# Side-chain replacements in a minibinder against TonB2

The target is protein TonB2 from Burkholderiaceae, or possibly one domain of it. The binding site spans several β-strands and nearby loops.

Target sequence: MDLAAPKNVARLSCNIAQPDYPAMSRRRGETGTTLVKLTVGVSGKIESVALQKSSGSSRLDDAALDAVRSSACTPYKENGEAIRATATVPFVFSLND

Starting minibinder, 79 residues: HGILLRKFLKMKEEGKKEVHIPIGNWSLWIYAYKKGRYTVLLFDEDEYEEMKFTEEEAIRFLEALDEYLKERGLADLIQ

The predicted pose of the binder on its target:
Amino acid sequence: MDLAAPKNVARLSCNIAQPDYPAMSRRRGETGTTLVKLTVGVSGKIESVALQKSSGSSRLDDAALDAVRSSACTPYKENGEAIRATATVPFVFSLND
Amino acid sequence: HGILLRKFLKMKEEGKKEVHIPIGNWSLWIYAYKKGRYTVLLFDEDEYEEMKFTEEEAIRFLEALDEYLKERGLADLIQ
């Protein structure tokens, strides 16, 4: 009903899928942090997924974007009313020893 | 302890690998990537800082940030 711009919030109610560390990235020692911006509609559906900040590797960034696209969210509610909302989710890709 | 430090210590006590602490429009995000080593992210829509810390460095940083927010009357922004 309301086509107003989504509200930017610190946290959404989502089960964010963990990205798979791409095998080629692991072999090449690629690391970094990807920031993904997502918008959730009043129904809880993910309406958009966008790269906010690149890790420096398109492979890592694509893994993070895919994880968000496969995630599940519920409506963001403010005072009992579902509204369109956007938030940023970081993905830290590091190689553990 | 300040609020941010207590949340970090609780993350460790519970064995969690990460915690996200909203602070007004900013997000503080802490990730344990191996024993005693932490990635600390502080970001909003426009700005981004990433720091890699030992446990002692993370504690000192969080103590300083807690004090900074308290001094400015902004501690209530911490969720």

All structures and outcomes here come from a structure prediction model rather than from measurement, so real binding may differ. Each variant makes replacements in the parent, the best binder design so far, and is compared with it.

## 1. Glu45→Gln and Glu47→Arg

What do these two replacements in a binder loop do? Predicted binding is improved, and both are carried forward.

Glu45 forms a salt bridge with target Lys37 and a hydrogen bond with target Asn8. Gln45 loses both, but still lies against Asn8 and keeps a backbone hydrogen bond to target Gln52. Position 47 has no lasting contact before or after. The contacts do not explain the gain, and neither replacement can be credited alone.

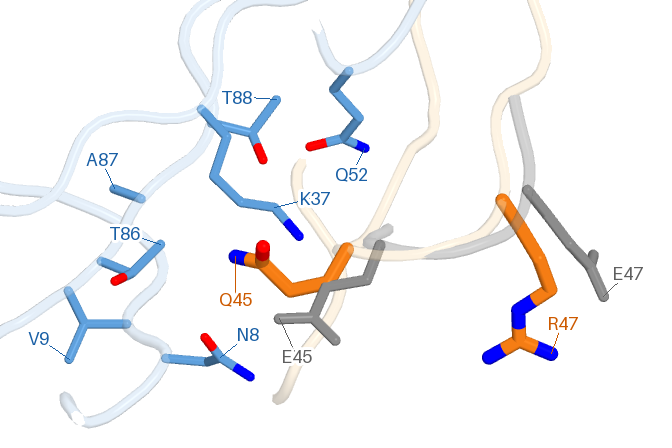
Glu45→Gln and Glu47→Arg near target Asn8, Lys37 and Gln52, with old side chains gray, new ones orange and target residues blue. Only one of the repeated predictions is pictured each time, with dashes for its possible hydrogen bonds; only those that persist from model to model count as bonds in the text.

## 2. Phe43→Tyr

What follows from adding a hydroxyl to this ring in binder strand 3? The variant ranks worse.

Phe43 rests on target Thr88 and Pro90, whereas tyrosine keeps only Thr88. Binder Trp29 gains contact with target Val92, but binder Lys34 and Leu41 lose target Asn96 and Thr33, respectively. Accommodating the hydroxyl may shift the ring off the proline.

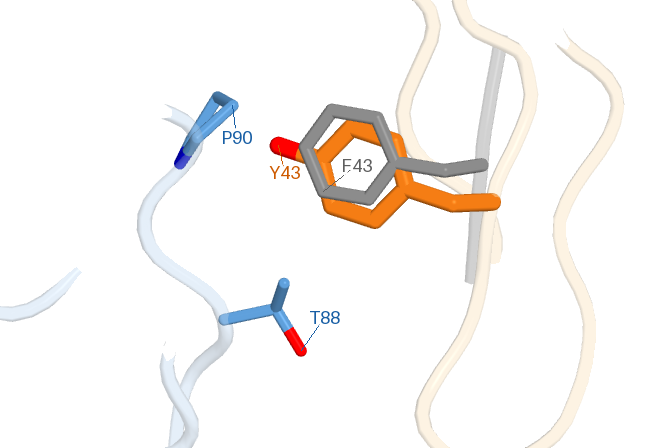
Phe43→Tyr beside target Thr88 and Pro90.

## 3. His20→Gln

How does glutamine compare with histidine in binder strand 1? Predicted affinity falls.

Both residues lie against target Arg11 and form a backbone hydrogen bond to it. Glutamine adds a hydrogen bond to the backbone of target Ala10, which perhaps fails to repay the cost of ordering a more flexible side chain.

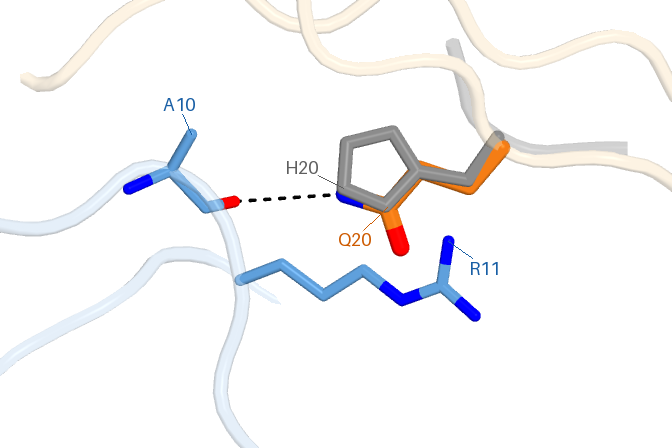
His20→Gln beside target Ala10 and Arg11.

## 4. Asp46→Leu

What happens when this acidic loop residue becomes hydrophobic? The variant is less likely to bind, by the model.

Either side chain only grazes target Gln52, so the contacts offer no explanation. Leucine may be left exposed to water, or suit the loop's shape less well.

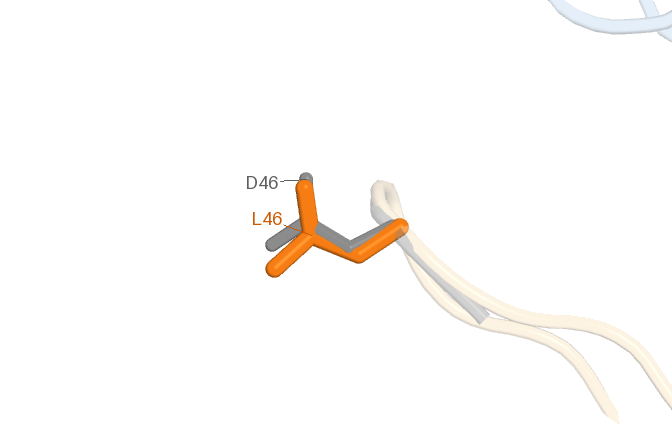
Asp46→Leu, with no target residue near enough to draw.

## 5. His20→Leu

How does leucine fare at this strand 1 position? Predicted binding is sharply reduced.

His20 pairs its backbone with target Arg11 and leans on that residue, but the leucine variant cannot be placed reliably on the target. Since glutamine also ranks worse, the position may favor a flat, polar ring.

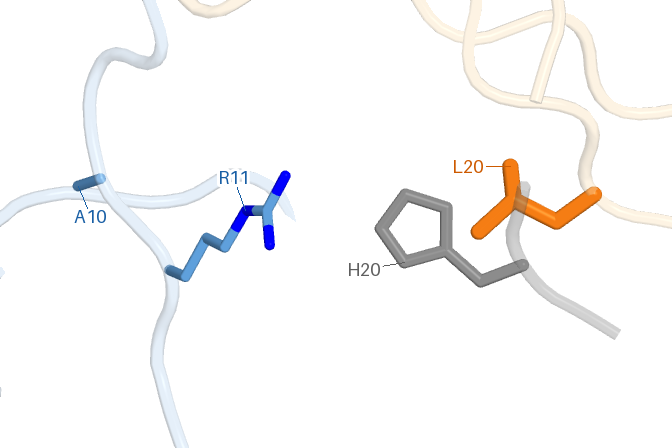
His20→Leu beside target Ala10 and Arg11.

## 6. Tyr31→Trp and Asp44→Asn

What comes of a larger ring in strand 2 together with a neutral amide in the loop? The pair brings a predicted loss.

Tyr31 touches target Val92, and tryptophan reaches target Pro90 as well. Binder Tyr48 gains a hydrogen bond to target Thr33. However, Asp44's backbone hydrogen bond to target Gln52 dwindles to a passing contact with asparagine. Either the bulkier ring or the altered loop could be responsible.

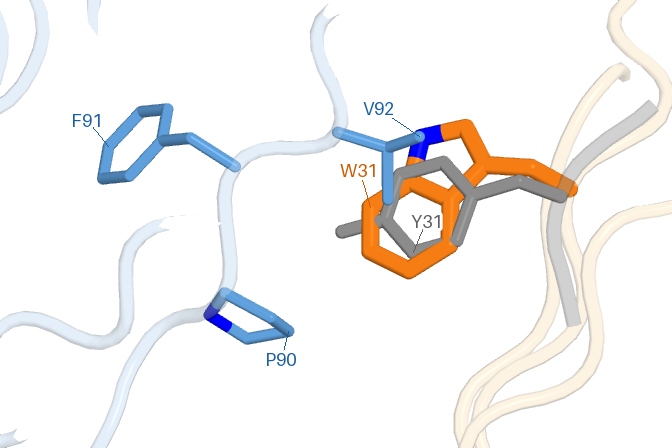
Tyr31→Trp beside target Pro90, Phe91 and Val92.

## 7. Tyr31→Phe

What does removing the hydroxyl from this strand 2 ring do? Predicted affinity rises greatly, and Phe31 joins the parent.

Phenylalanine keeps target Val92 and adds target Pro90, while binder Phe43 gains target Leu35. Binder Lys34 loses its packing against target Asn96, and binder Gln45 its backbone bond to target Gln52. A compact nonpolar ring probably settles better on this hydrophobic patch. Tryptophan also reaches Pro90 in variant 6, so that contact alone guarantees no gain.

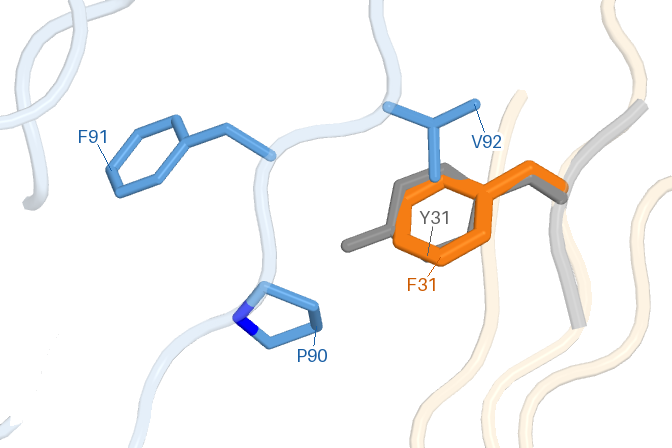
Tyr31→Phe beside target Pro90, Phe91 and Val92.

## 8. Lys34→Arg

What is the effect of exchanging one positive side chain for another in strand 2? Predicted binding is essentially unchanged, and the parent keeps lysine.

Lysine brushes target Asn96 and Asp97, and arginine brushes only Asn96. Conserving charge at such a marginal contact plausibly changes little.

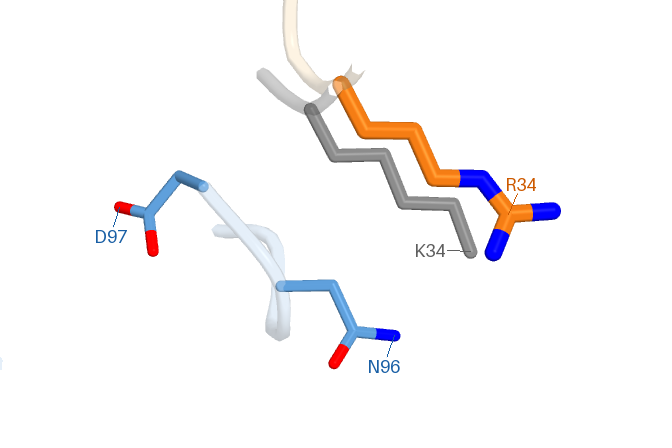
Lys34→Arg beside target Asn96 and Asp97.

## 9. Thr39→Tyr

How does an aromatic ring compare with threonine in strand 3? This variant ranks worse.

Tyrosine keeps threonine's contact with target Val92 and extends to target Ser94, but binder Phe43 loses target Leu35. Extra bulk here may disturb the fit farther along the strand.

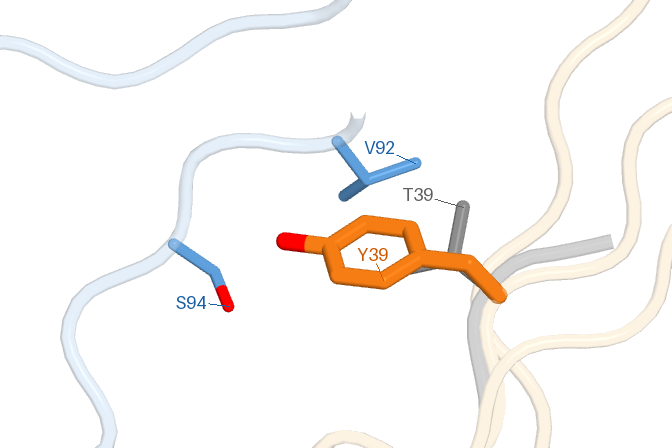
Thr39→Tyr beside target Val92 and Ser94.

## 10. Phe43→Glu

What happens when an acid replaces this strand 3 ring? The predicted loss is large.

Phe43 covers target Leu35, Thr88 and Pro90, and with glutamate the model finds no dependable binding arrangement. A charged group is probably a poor match for this largely nonpolar surface.

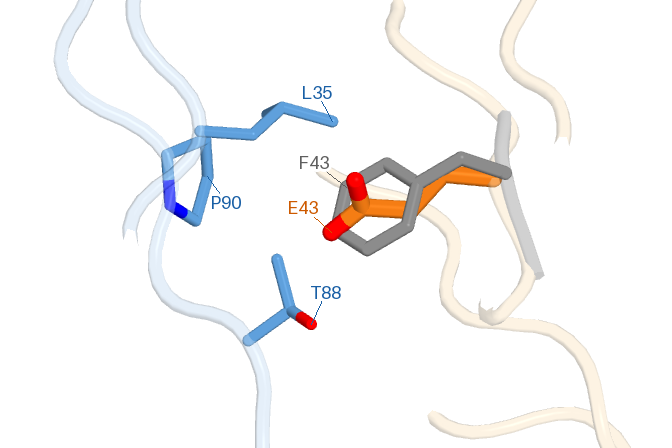
Phe43→Glu, laid onto the parent's pose, beside target Leu35, Thr88 and Pro90.

## 11. Ser27→Val

How does the design respond to a branched, nonpolar side chain here in strand 2? It is far less likely to bind, by the model.

Serine makes only glancing contact with target Ala10, yet valine leaves the binder's placement uncertain. That contact cannot explain so large an effect, though valine might crowd its neighbors or alter the local backbone.

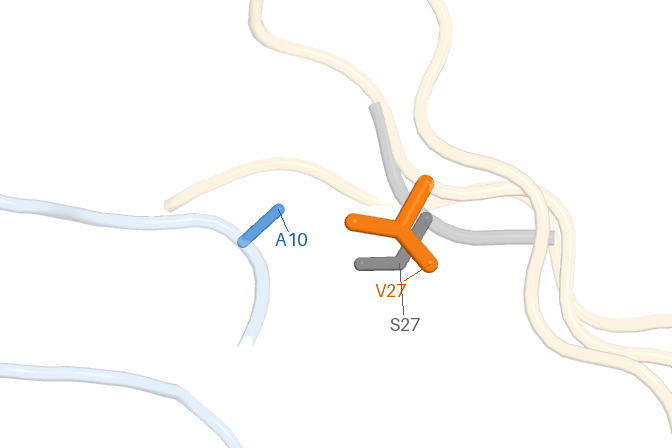
Ser27→Val beside target Ala10.

## 12. Phe43→Tyr

What does this strand 3 replacement do now that the parent carries Phe31? Predicted binding is again reduced.

Tyrosine retains target Thr88 but gives up target Leu35 and Pro90. Together with variants 2 and 10, this suggests that the patch prefers a wholly nonpolar side chain.

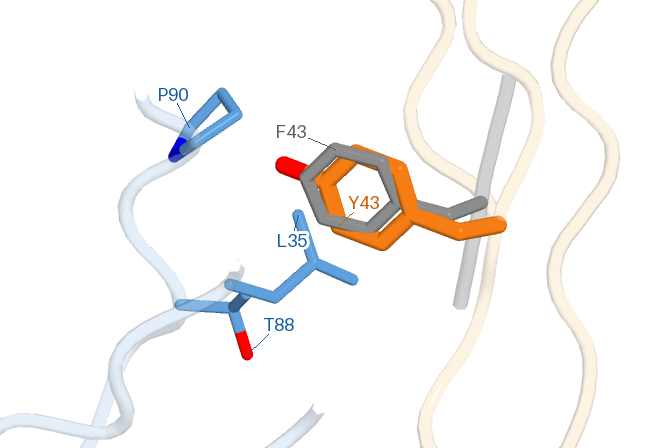
Phe43→Tyr beside target Leu35, Thr88 and Pro90.

## 13. Leu41→Ser

What follows when this strand 3 leucine becomes small and polar? Predicted affinity falls steeply.

Leu41 sits against target Thr33 and Pro90, whereas the serine variant has no convincing modelled complex. Lost bulk, added polarity or both could be the cause.

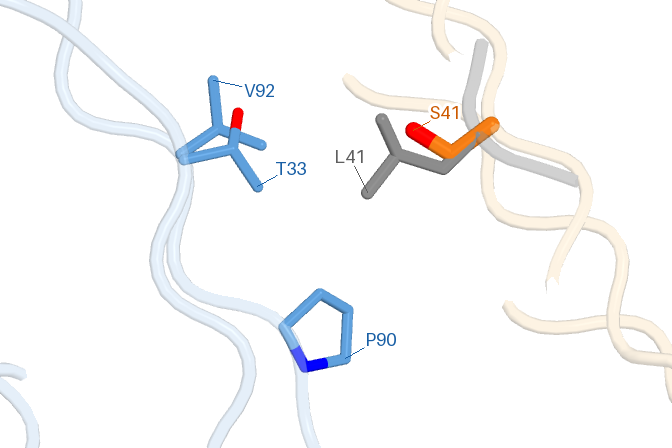
Leu41→Ser, laid onto the parent's pose, beside target Thr33, Pro90 and Val92.

## 14. Leu41→Ala

How does a small, nonpolar residue fare at the same position? It ranks far worse than the parent.

Again the binder cannot be placed with confidence. Alanine adds no polar group, so the shared problem is probably the loss of leucine's bulk against target Thr33 and Pro90.

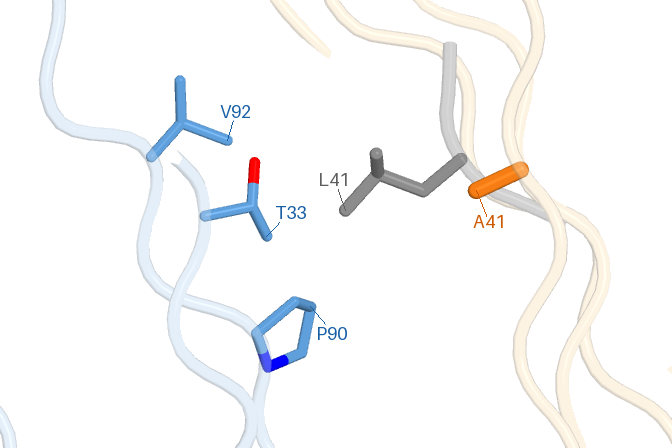
Leu41→Ala beside target Thr33, Pro90 and Val92.

## 15. Pro22→Ser

What does serine do in place of this strand 1 proline? It brings a large predicted loss.

Proline's packing against target Ala10 and Arg11 gives way to a hydrogen bond to Arg11. Binder Gln45 regains its backbone bond to target Gln52, but binder Phe31, Thr39 and Phe43 lose target Pro90, Val92 and Leu35, respectively. The rigid proline may position the whole sheet, a role the new hydrogen bonds apparently cannot fill.

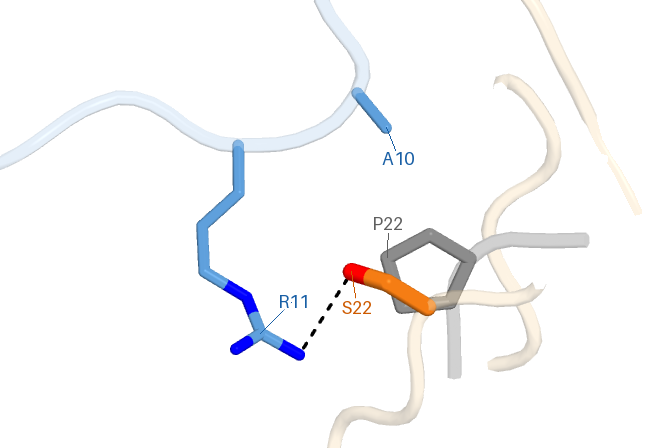
Pro22→Ser beside target Ala10 and Arg11.

## 16. Tyr33→Leu

What comes of trading this strand 2 ring for leucine? Predicted binding is improved, and Leu33 is carried forward.

Tyrosine lies against target Ser94, while leucine only skims target Ser94 and Asn96. The contacts give no clear reason for the gain, though a smaller residue may fit more easily beside this target loop.

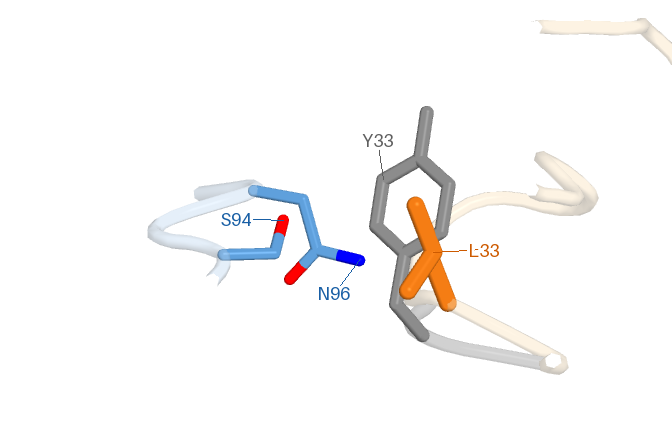
Tyr33→Leu beside target Ser94 and Asn96.

## 17. Tyr48→Gln

How does an amide compare with this ring in strand 4? Predicted affinity falls sharply.

Tyr48 rests on target Leu35 and Lys53, and with glutamine no reliable placement emerges. The broad ring probably covers the leucine and the lysine's hydrocarbon stem in a way glutamine cannot.

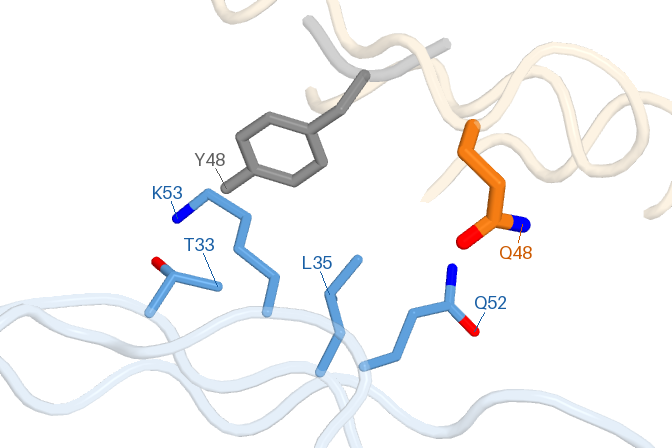
Tyr48→Gln, laid onto the parent's pose, beside target Thr33, Leu35, Gln52 and Lys53.

## The resulting design

The best design is variant 16, which carries Glu45→Gln, Glu47→Arg, Tyr31→Phe and Tyr33→Leu. It ranks far better than the start, and its interface is predicted with confidence.

Final sequence: HGILLRKFLKMKEEGKKEVHIPIGNWSLWIFALKKGRYTVLLFDQDRYEEMKFTEEEAIRFLEALDEYLKERGLADLIQ

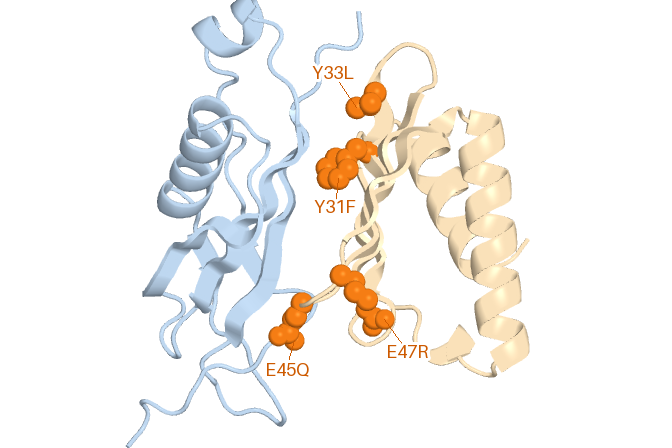
The final complex, with the target pale blue, the binder pale orange and side chains that differ from the start as orange spheres.

## What this target wants from a binder

The predictions favor a sheet with a hydrophobic face centered on target Pro90, which binder Trp29, Phe31, Leu41 and Phe43 all touch. Among the residues tried, they prefer phenylalanine to tyrosine at binder positions 31 and 43, leucine's bulk at 41, and an aromatic ring at 48 against target Leu35 and Lys53.

Around this core, they favor binder His20 and Pro22 along the target loop bearing Ala10 and Arg11, compact Thr39 against target Val92, serine at binder position 27 and leucine at 33. Binder Glu50 forms a hydrogen bond to target Thr33, although neither Glu50 nor Trp29 is tested by replacement.

The predictions argue against shrinking the core side chains or making them polar, and against leucine at binder loop position 46. They also caution against trading packing for hydrogen bonds, since several variants gain a bond and still rank worse.